The target is archease, a small protein that assists the RNA ligase RtcB. The site lies along a helix whose exposed face mixes acidic and hydrophobic side chains, and it extends onto neighboring strands and loops.

Target sequence: MLGGRARLMFTGALIPFEGLNVEGGYRFLEHSSDVYVEAWGESLEEAFRQAAKAMFDTMTDLRLVEHRVEVEVSAEGFDEQELLYSWLEALLVKYEVESLLFSEFKIYPIRREGEILKLKASAYGEPLNLEKHPSKVEIKAVTYHLMEIERMEKGFRVRVLFDS

The binder is a nanobody, numbered sequentially along its chain.

Starting sequence: QVQLVESGGGLVQAGGSLRLSCAASGSIFRILAMGWYRQAPGKQREVVATSFSGGSTHYADSVKGRFTISRDNDKNTVDLQMNNLKPEDTADYYCRARVVDSSAGIESYWGQGTQVTVSS

Co-folded model of the target and the binder:
């Protein structure tokens, strides 16, 4: 079926997204001029998912971004920080080039091929509509500045600074 | 379409130095990463060094302290300065770029390779 329920359909219909029962979250930390995010989850994939949600919540109101399209996204890096950077940059490029806003993500288990970590994900959202989606803060770049990835007693915490 | 052109390979004696260069051209919106891989006879291709668009770098353990990667974002070039070369560095060296194509695709591109031979 090429209708609105297939992973590769772009029909304008809402794509059903079954809720993931995974603990995680994000918050914004104080910074004088840029957007500094802390995100966490029970897995590295969940922390990365929460960081992506925070990035789009910086730019718009996530609750107003409906799941009308599903886009496959990939990233790679030689360590977890480089993978996090590549993950968020790939999404920011989709926003910059295709005018797509995302509000939900499904990240498949991160895999290592030799020395390279690889990530695949589905991103869910819709085209930017200036009458629907408020403009909050424009992100110019994902940065390595103040980036942290920490394994905690239960799960992972990441911190990333977005240049605005 | 994106093309990668490598240069700088050759024959060098152990302890010597070489500098490899790679230039990317074509329909480039943004380069996410540029780097160097190598393949010795009878071995699998392996990463040597990568420069990411944010400025971070990664080196294989076998080359740390001897090789330095540098990138010029204005010219879309990446260089690999190889110092204190050893016979085990002998390989074909390949440039790789992970690129946002002007058609909004994220693709990896490879150069043709340049041979480095380190003699004792």
């Amino acid at each position: 079926m090429l209708g609105g329920r297939a992973r590769l359909m772009f029909t304008g219909a809402l794509i059903p997204f079954e809720g993931l029962n995974v603990e995680g979250g994000y918050r914004f930390l104080e910074h004088s001029s840029d957007v500094y995010v802390e995100a966490w989850g029970e897995s590295l994939e969940e922390a990365f998912r929460q960081a992506a949600k925070a990035m789009f919540d910086t730019m718009t109101d996530l609750r107003l971004v409906e799941h009308r399209v599903e886009v496959e996204v990939s990233a790679e890096g030689f360590d977890e920080q480089e993978l996090l950077y590549s993950w968020l940059e790939a999404l920011l490029v989709k926003y910059e080039v295709e005018s797509l806003l995302f509000s939900e993500f499904k990240i498949y288990p991160i895999r290592r091929e030799g020395e390279i970590l690889k990530l695949k994900a589905s991103a869910y959202g819709e085209p930017l509509n200036l009458e629907k989606h408020p403009s909050k803060v424009e992100i110019k770049a994902v940065t390595y500045h103040l980036m942290e990835i920490e394994r905690m007693e239960k799960g992972f915490r990441v911190r990333v600074l977005f240049d605005s | 379409q994106v093309q990668l052109v490598e240069s700088g390979g050759g024959l060098v004696q152990a302890g010597g130095s070489l500098r490899l260069s790679c230039a990317a051209s074509g329909s480039i919106f943004r380069i996410l990463a540029m780097g160097w891989y190598r393949q010795a006879p009878g071995k699998q291709r392996e990463v040597v060094a990568t420069s990411f668009s944010g400025g971070s770098t990664h080196y294989a353990d076998s080359v740390k302290g001897r090789f330095t990667i540098s990138r010029d974002n204005d010219k879309n070039t990446v260089d690999l300065q190889m110092n204190n070369l050893k016979p085990e560095d002998t390989a074909d060296y390949y440039c790789r770029a992970r690129v946002v194509d002007s058609s909004a695709g994220i693709e990896s591109y490879w150069g043709q390779g340049t041979q480095v031979t380190v003699s004792s």

All structures and outcomes here are computed predictions, not measurements.

The starting design is the first lead. Its R30 (CDR1) and R96 (CDR3) form salt bridges with target E96 and E76, respectively. Binder L32, V100 and I106 rest on the helix, and F52 (CDR2) lies against target Y144.

R30D+V100L is predicted to be unfavorable for binding. No reliable pose emerges. Aspartate would put a negative charge beside target E96, and leucine may crowd target V93, which V100 touches. The starting design remains the current lead.

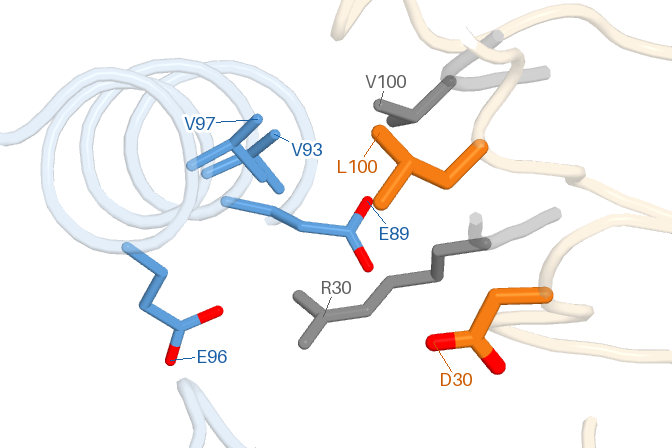
R30D and V100L near target E89, V93, E96 and V97, with old side chains gray, new ones orange and target residues blue. Only one of the repeated predictions is pictured each time, with dashes for its possible hydrogen bonds; the discussion ignores those that don't recur across predictions.

In the model, T50L+R96G appears to compromise binding. The complex is poorly defined. T50 in CDR2 has no persistent contact to lose, so the likelier cause is removal of the arginine that pairs with target E76.

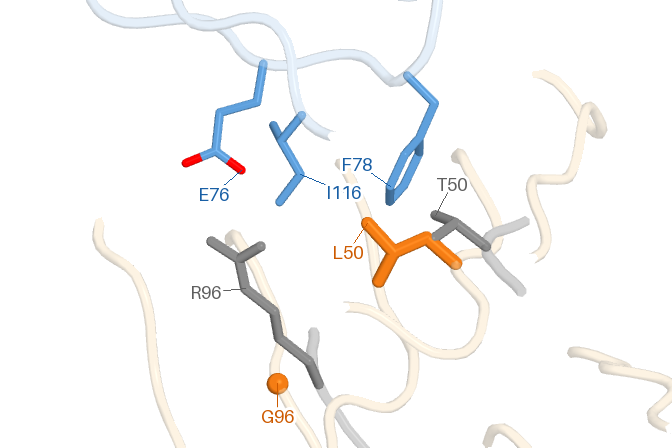
T50L and R96G with target E76, F78 and I116.

What L32D+F52L+S56V+V100A produces is weaker predicted binding. Again the pose is uncertain. S56 lies clear of the target, but the other substitutions alter hydrophobic contacts with target E89, V93 and Y144. Aspartate at 32 seems especially ill suited to its acidic neighbor, E89.

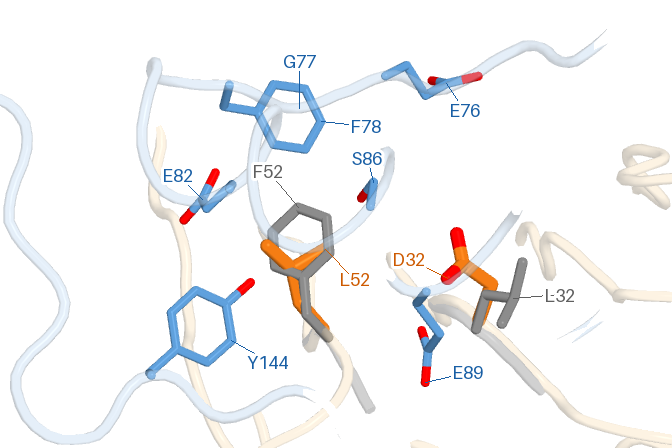
L32D and F52L laid onto the lead's pose, near target E82, S86, E89 and Y144.

H58L+G105E is computed to be favorable for binding. Neither original residue holds a steady contact. In a shifted pose, L58 in CDR2 meets the ring of target Y144, while E105 in CDR3 forms salt bridges with target R5 and K94. Either the nonpolar contact or the charge pairing could account for the gain. This variant becomes the current lead.

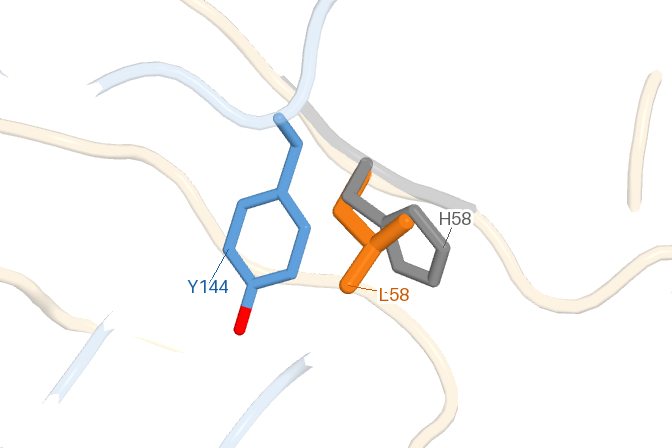
H58L beside target Y144, with the old binder laid onto the variant's pose.

D101E+S103G+I106V+S108G appears to compromise predicted binding severely. No dependable pose remains. Of these CDR3 residues, only I106 is well engaged, against target E89, A90 and V93. The two glycines may loosen the loop, but the contacts do not identify a cause.

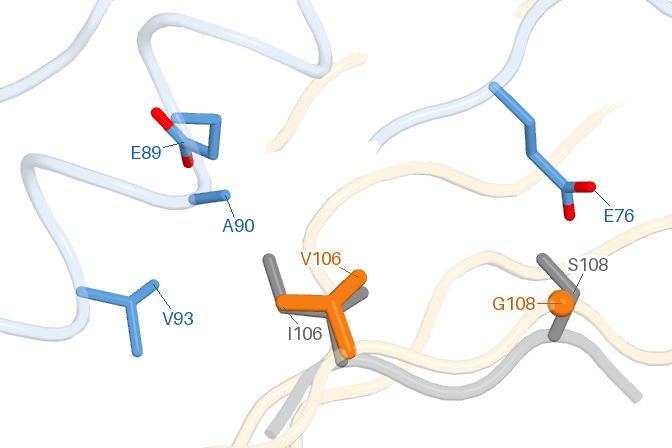
I106V and S108G with target E76, E89, A90 and V93.

L32G+F52L+R96Y+R98K yields much weaker modelled binding. The variant cannot be placed reliably. In the current lead, R96 pairs with target E76 and E82, and R98 with E89. Tyrosine removes one positive charge and lysine shortens the reach of the other, while the smaller residues at 32 and 52 offer less surface to the helix and Y144.

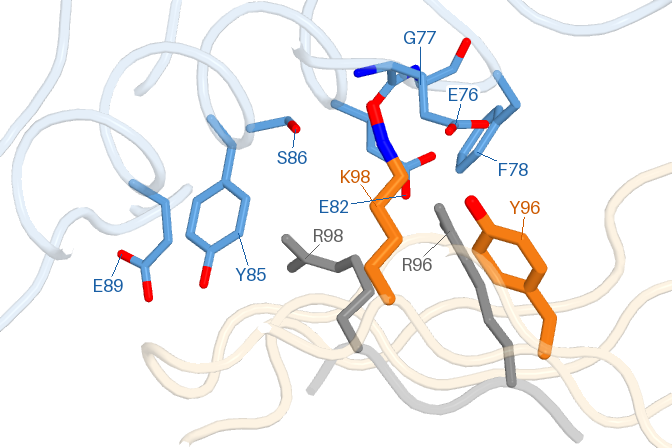
R96Y and R98K with target E76, F78, E82, S86 and E89.

L58E+A104V is predicted to be strongly unfavorable. The pose becomes uncertain. Glutamate puts a charge where leucine covers target Y144. A104 sits against target V97 and E98, close enough for its backbone to hydrogen-bond to K94, so a branched side chain may not fit.

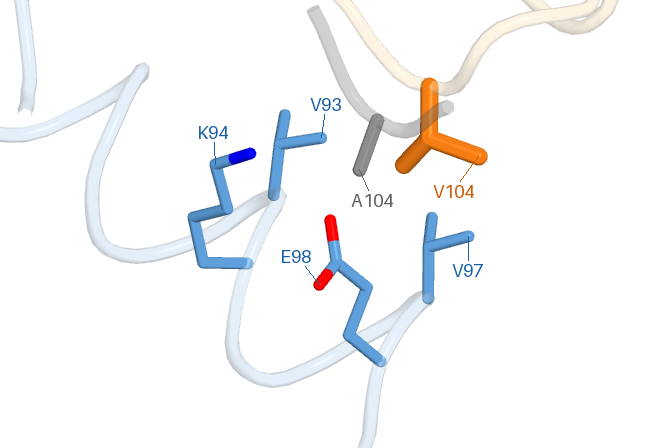
A104V with target V93, K94, V97 and E98.

By the same calculation, L32P+A104L+E105R+S108L appears to compromise binding greatly. No settled complex results. S108 only grazes target E76, but proline constrains CDR1, leucine enlarges the closely held position 104, and arginine would face the positive charges of target R5 and K94. Any of these could be responsible.

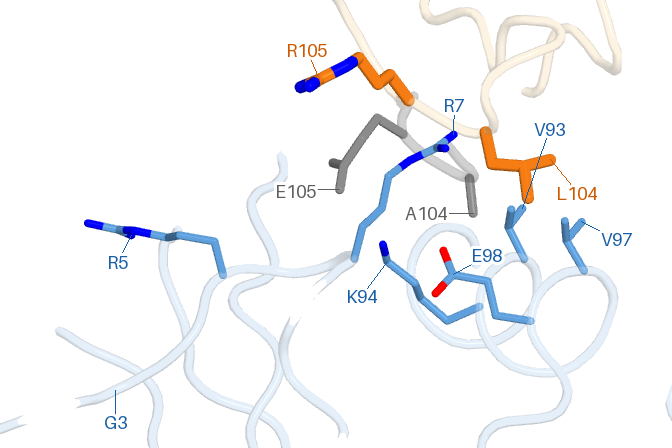
A104L and E105R with target R5, K94, V97 and E98.

What G54A+V100A produces is much tighter predicted binding. The direct contacts are modest: A54 in CDR2 brushes target A141, and A100 touches V93 more lightly than valine does. Nearby, however, binder S103 gains a backbone hydrogen bond to target K94, and A104 settles against V93 and K94. A smaller residue at 100 may let CDR3 approach the helix, although V100A does not rescue the earlier variant containing L32D, and G54A may contribute. This variant is now the current lead.

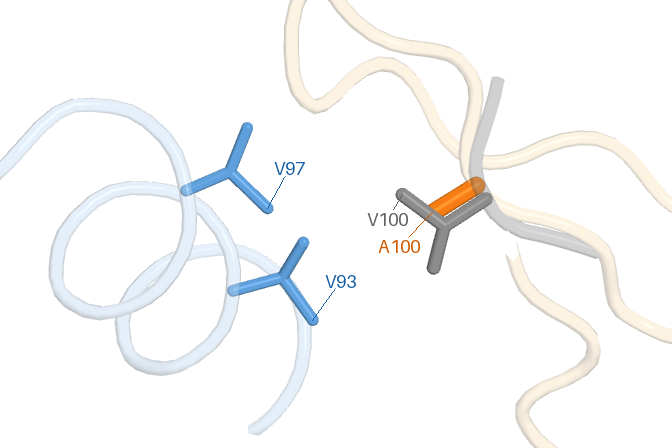
V100A with target V93 and V97.

F29Y+S102W+I106V+E107D is computed to be strongly unfavorable. Y29 in CDR1 keeps its contact with target V97 and adds a hydrogen bond to E96. W102, like serine, only skims V97; V106 keeps target A90 and V93 but leaves E89; and position 107 stays unengaged. The pose shifts, giving binder L32, A54 and S56 new contacts but breaking the salt bridge from R98 to target E89 and the hydrogen bond from S103 to K94. These losses may outweigh the gains, and the lead is unchanged.

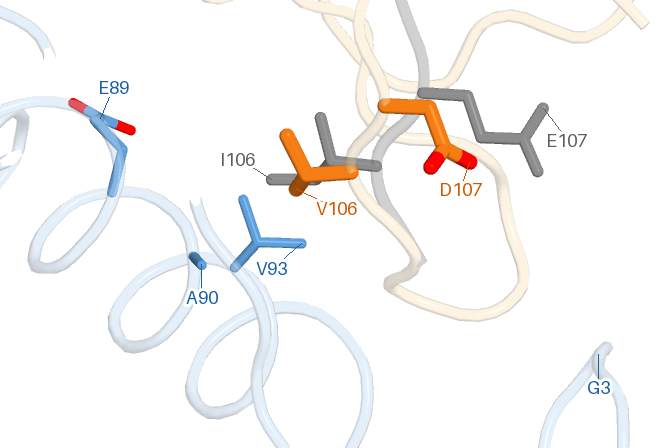
I106V and E107D with target E89, A90 and V93.

In the model, F29Y+A33L+S102W+I106V appears to boost binding. Y29, W102 and V106 behave much as in the preceding variant. L33 in CDR1 reaches target E82 and Y85, which alanine does not. Binder R30 gains a salt bridge to target E89, and S53 and the L32 backbone hydrogen-bond to Y85, though L32 leaves V93 and some framework contacts lapse. The opposite outcomes point to adding L33, keeping E107, or both, and the new packing makes L33 a plausible contributor. All four substitutions pass into the current lead.

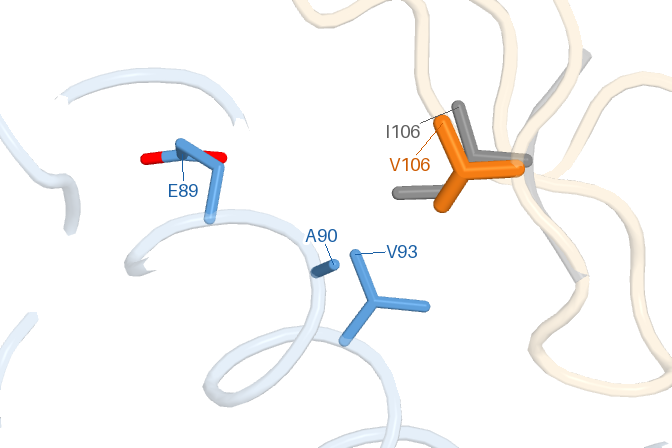
I106V with target E89, A90 and V93.

Y29K+S103D gives much weaker predicted binding. Lysine still touches target V97 but loses tyrosine's packing and hydrogen bond with E96, despite its complementary charge. D103 remains at the edge of the interface, where it may be repelled by target E98.

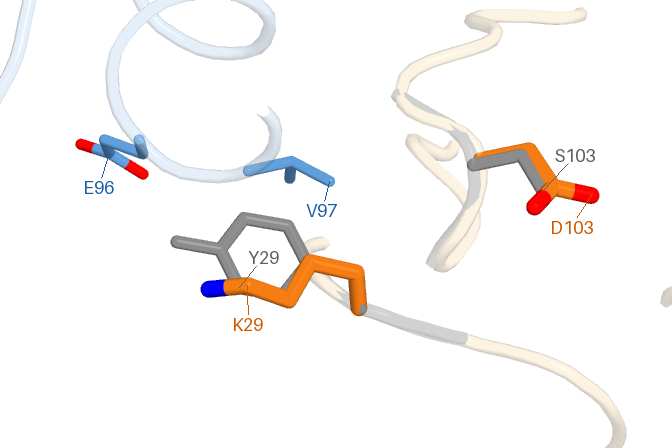
Y29K and S103D with target E96 and V97.

R98S+S103R+E105H+S108I is predicted to be unfavorable. Serine gives up the bonds that R98 makes to target E76 and S86 in the current lead. H105 trades the K94 salt bridge for a hydrogen bond to target S74, and R103 makes only glancing contact. I108 nestles against target F78 and I116, but the pose shifts and binder R96 also loses E76. The added packing apparently cannot replace the charge pairs.

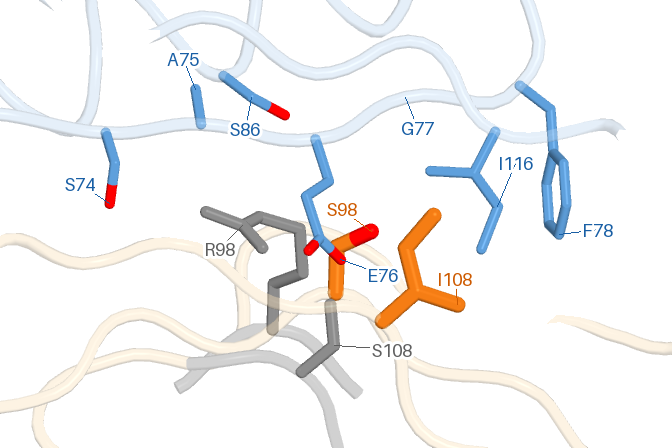
R98S and S108I with target E76, F78, S86 and I116.

L32N+R96N appears to compromise modelled binding severely. N32 preserves the contacts of leucine and adds a hydrogen bond to target E89. N96, however, loses the salt bridges to target E76 and E82 and the contact with F78, making it the likelier cause. Binder Y29, L33 and S53 also lose contacts.

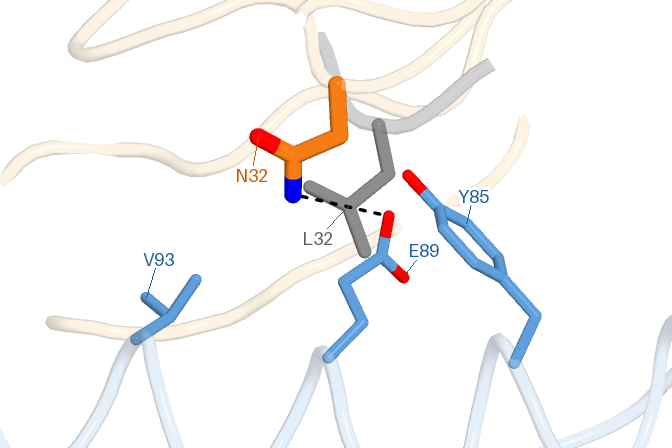
L32N with target Y85, E89 and V93.

What F52Y+E105H produces is weaker predicted binding. Y52 lies against target Y85 and Y144 just as phenylalanine does. Histidine, probably uncharged, loses the salt bridge to target K94, and the backbone of binder A104 also lets go of K94. This suggests that position 105 is responsible.

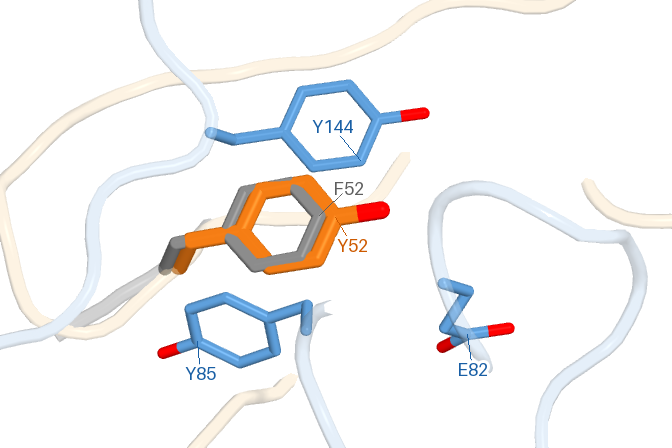
F52Y with target E82, Y85 and Y144.

The best design overall is therefore the lead carrying F29Y+A33L+G54A+H58L+V100A+S102W+G105E+I106V. Its interface is modelled with confidence, and its predicted binding is much better than that of the starting design.

Final sequence: QVQLVESGGGLVQAGGSLRLSCAASGSIYRILLMGWYRQAPGKQREVVATSFSAGSTLYADSVKGRFTISRDNDKNTVDLQMNNLKPEDTADYYCRARVADWSAEVESYWGQGTQVTVSS

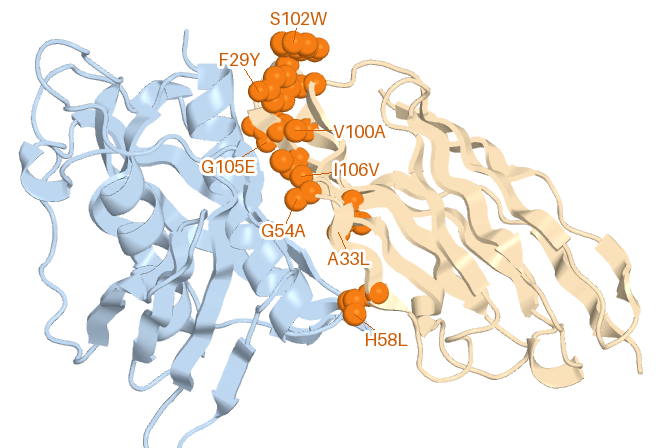
The final complex, with the target pale blue, the binder pale orange and side chains that differ from the start as orange spheres.

Because the substitutions come in groups, the preferences at single positions are inferences. The predictions favor charges that complement the target: arginine at binder 96 and 98 for the acidic patch of E76 and E82, arginine at 30 for E89 and E96, and glutamate at 105 for K94. They favor an aromatic residue at binder 52 and leucines at 33 and 58 around target Y85 and Y144, with leucine retained at 32 beside E89 and tyrosine at 29 against E96 and V97. Where CDR3 crosses target A90, V93 and V97, they favor compact nonpolar side chains: alanine at 100 and 104, and valine or isoleucine at 106.

The predictions argue against removing the arginines or the glutamate at 105, enlarging position 104, and placing acidic residues at binder 30, 32 or 103, near the target's glutamates. In these models, extra packing or a new hydrogen bond does not make up for a lost salt bridge at positions 96, 98 or 105.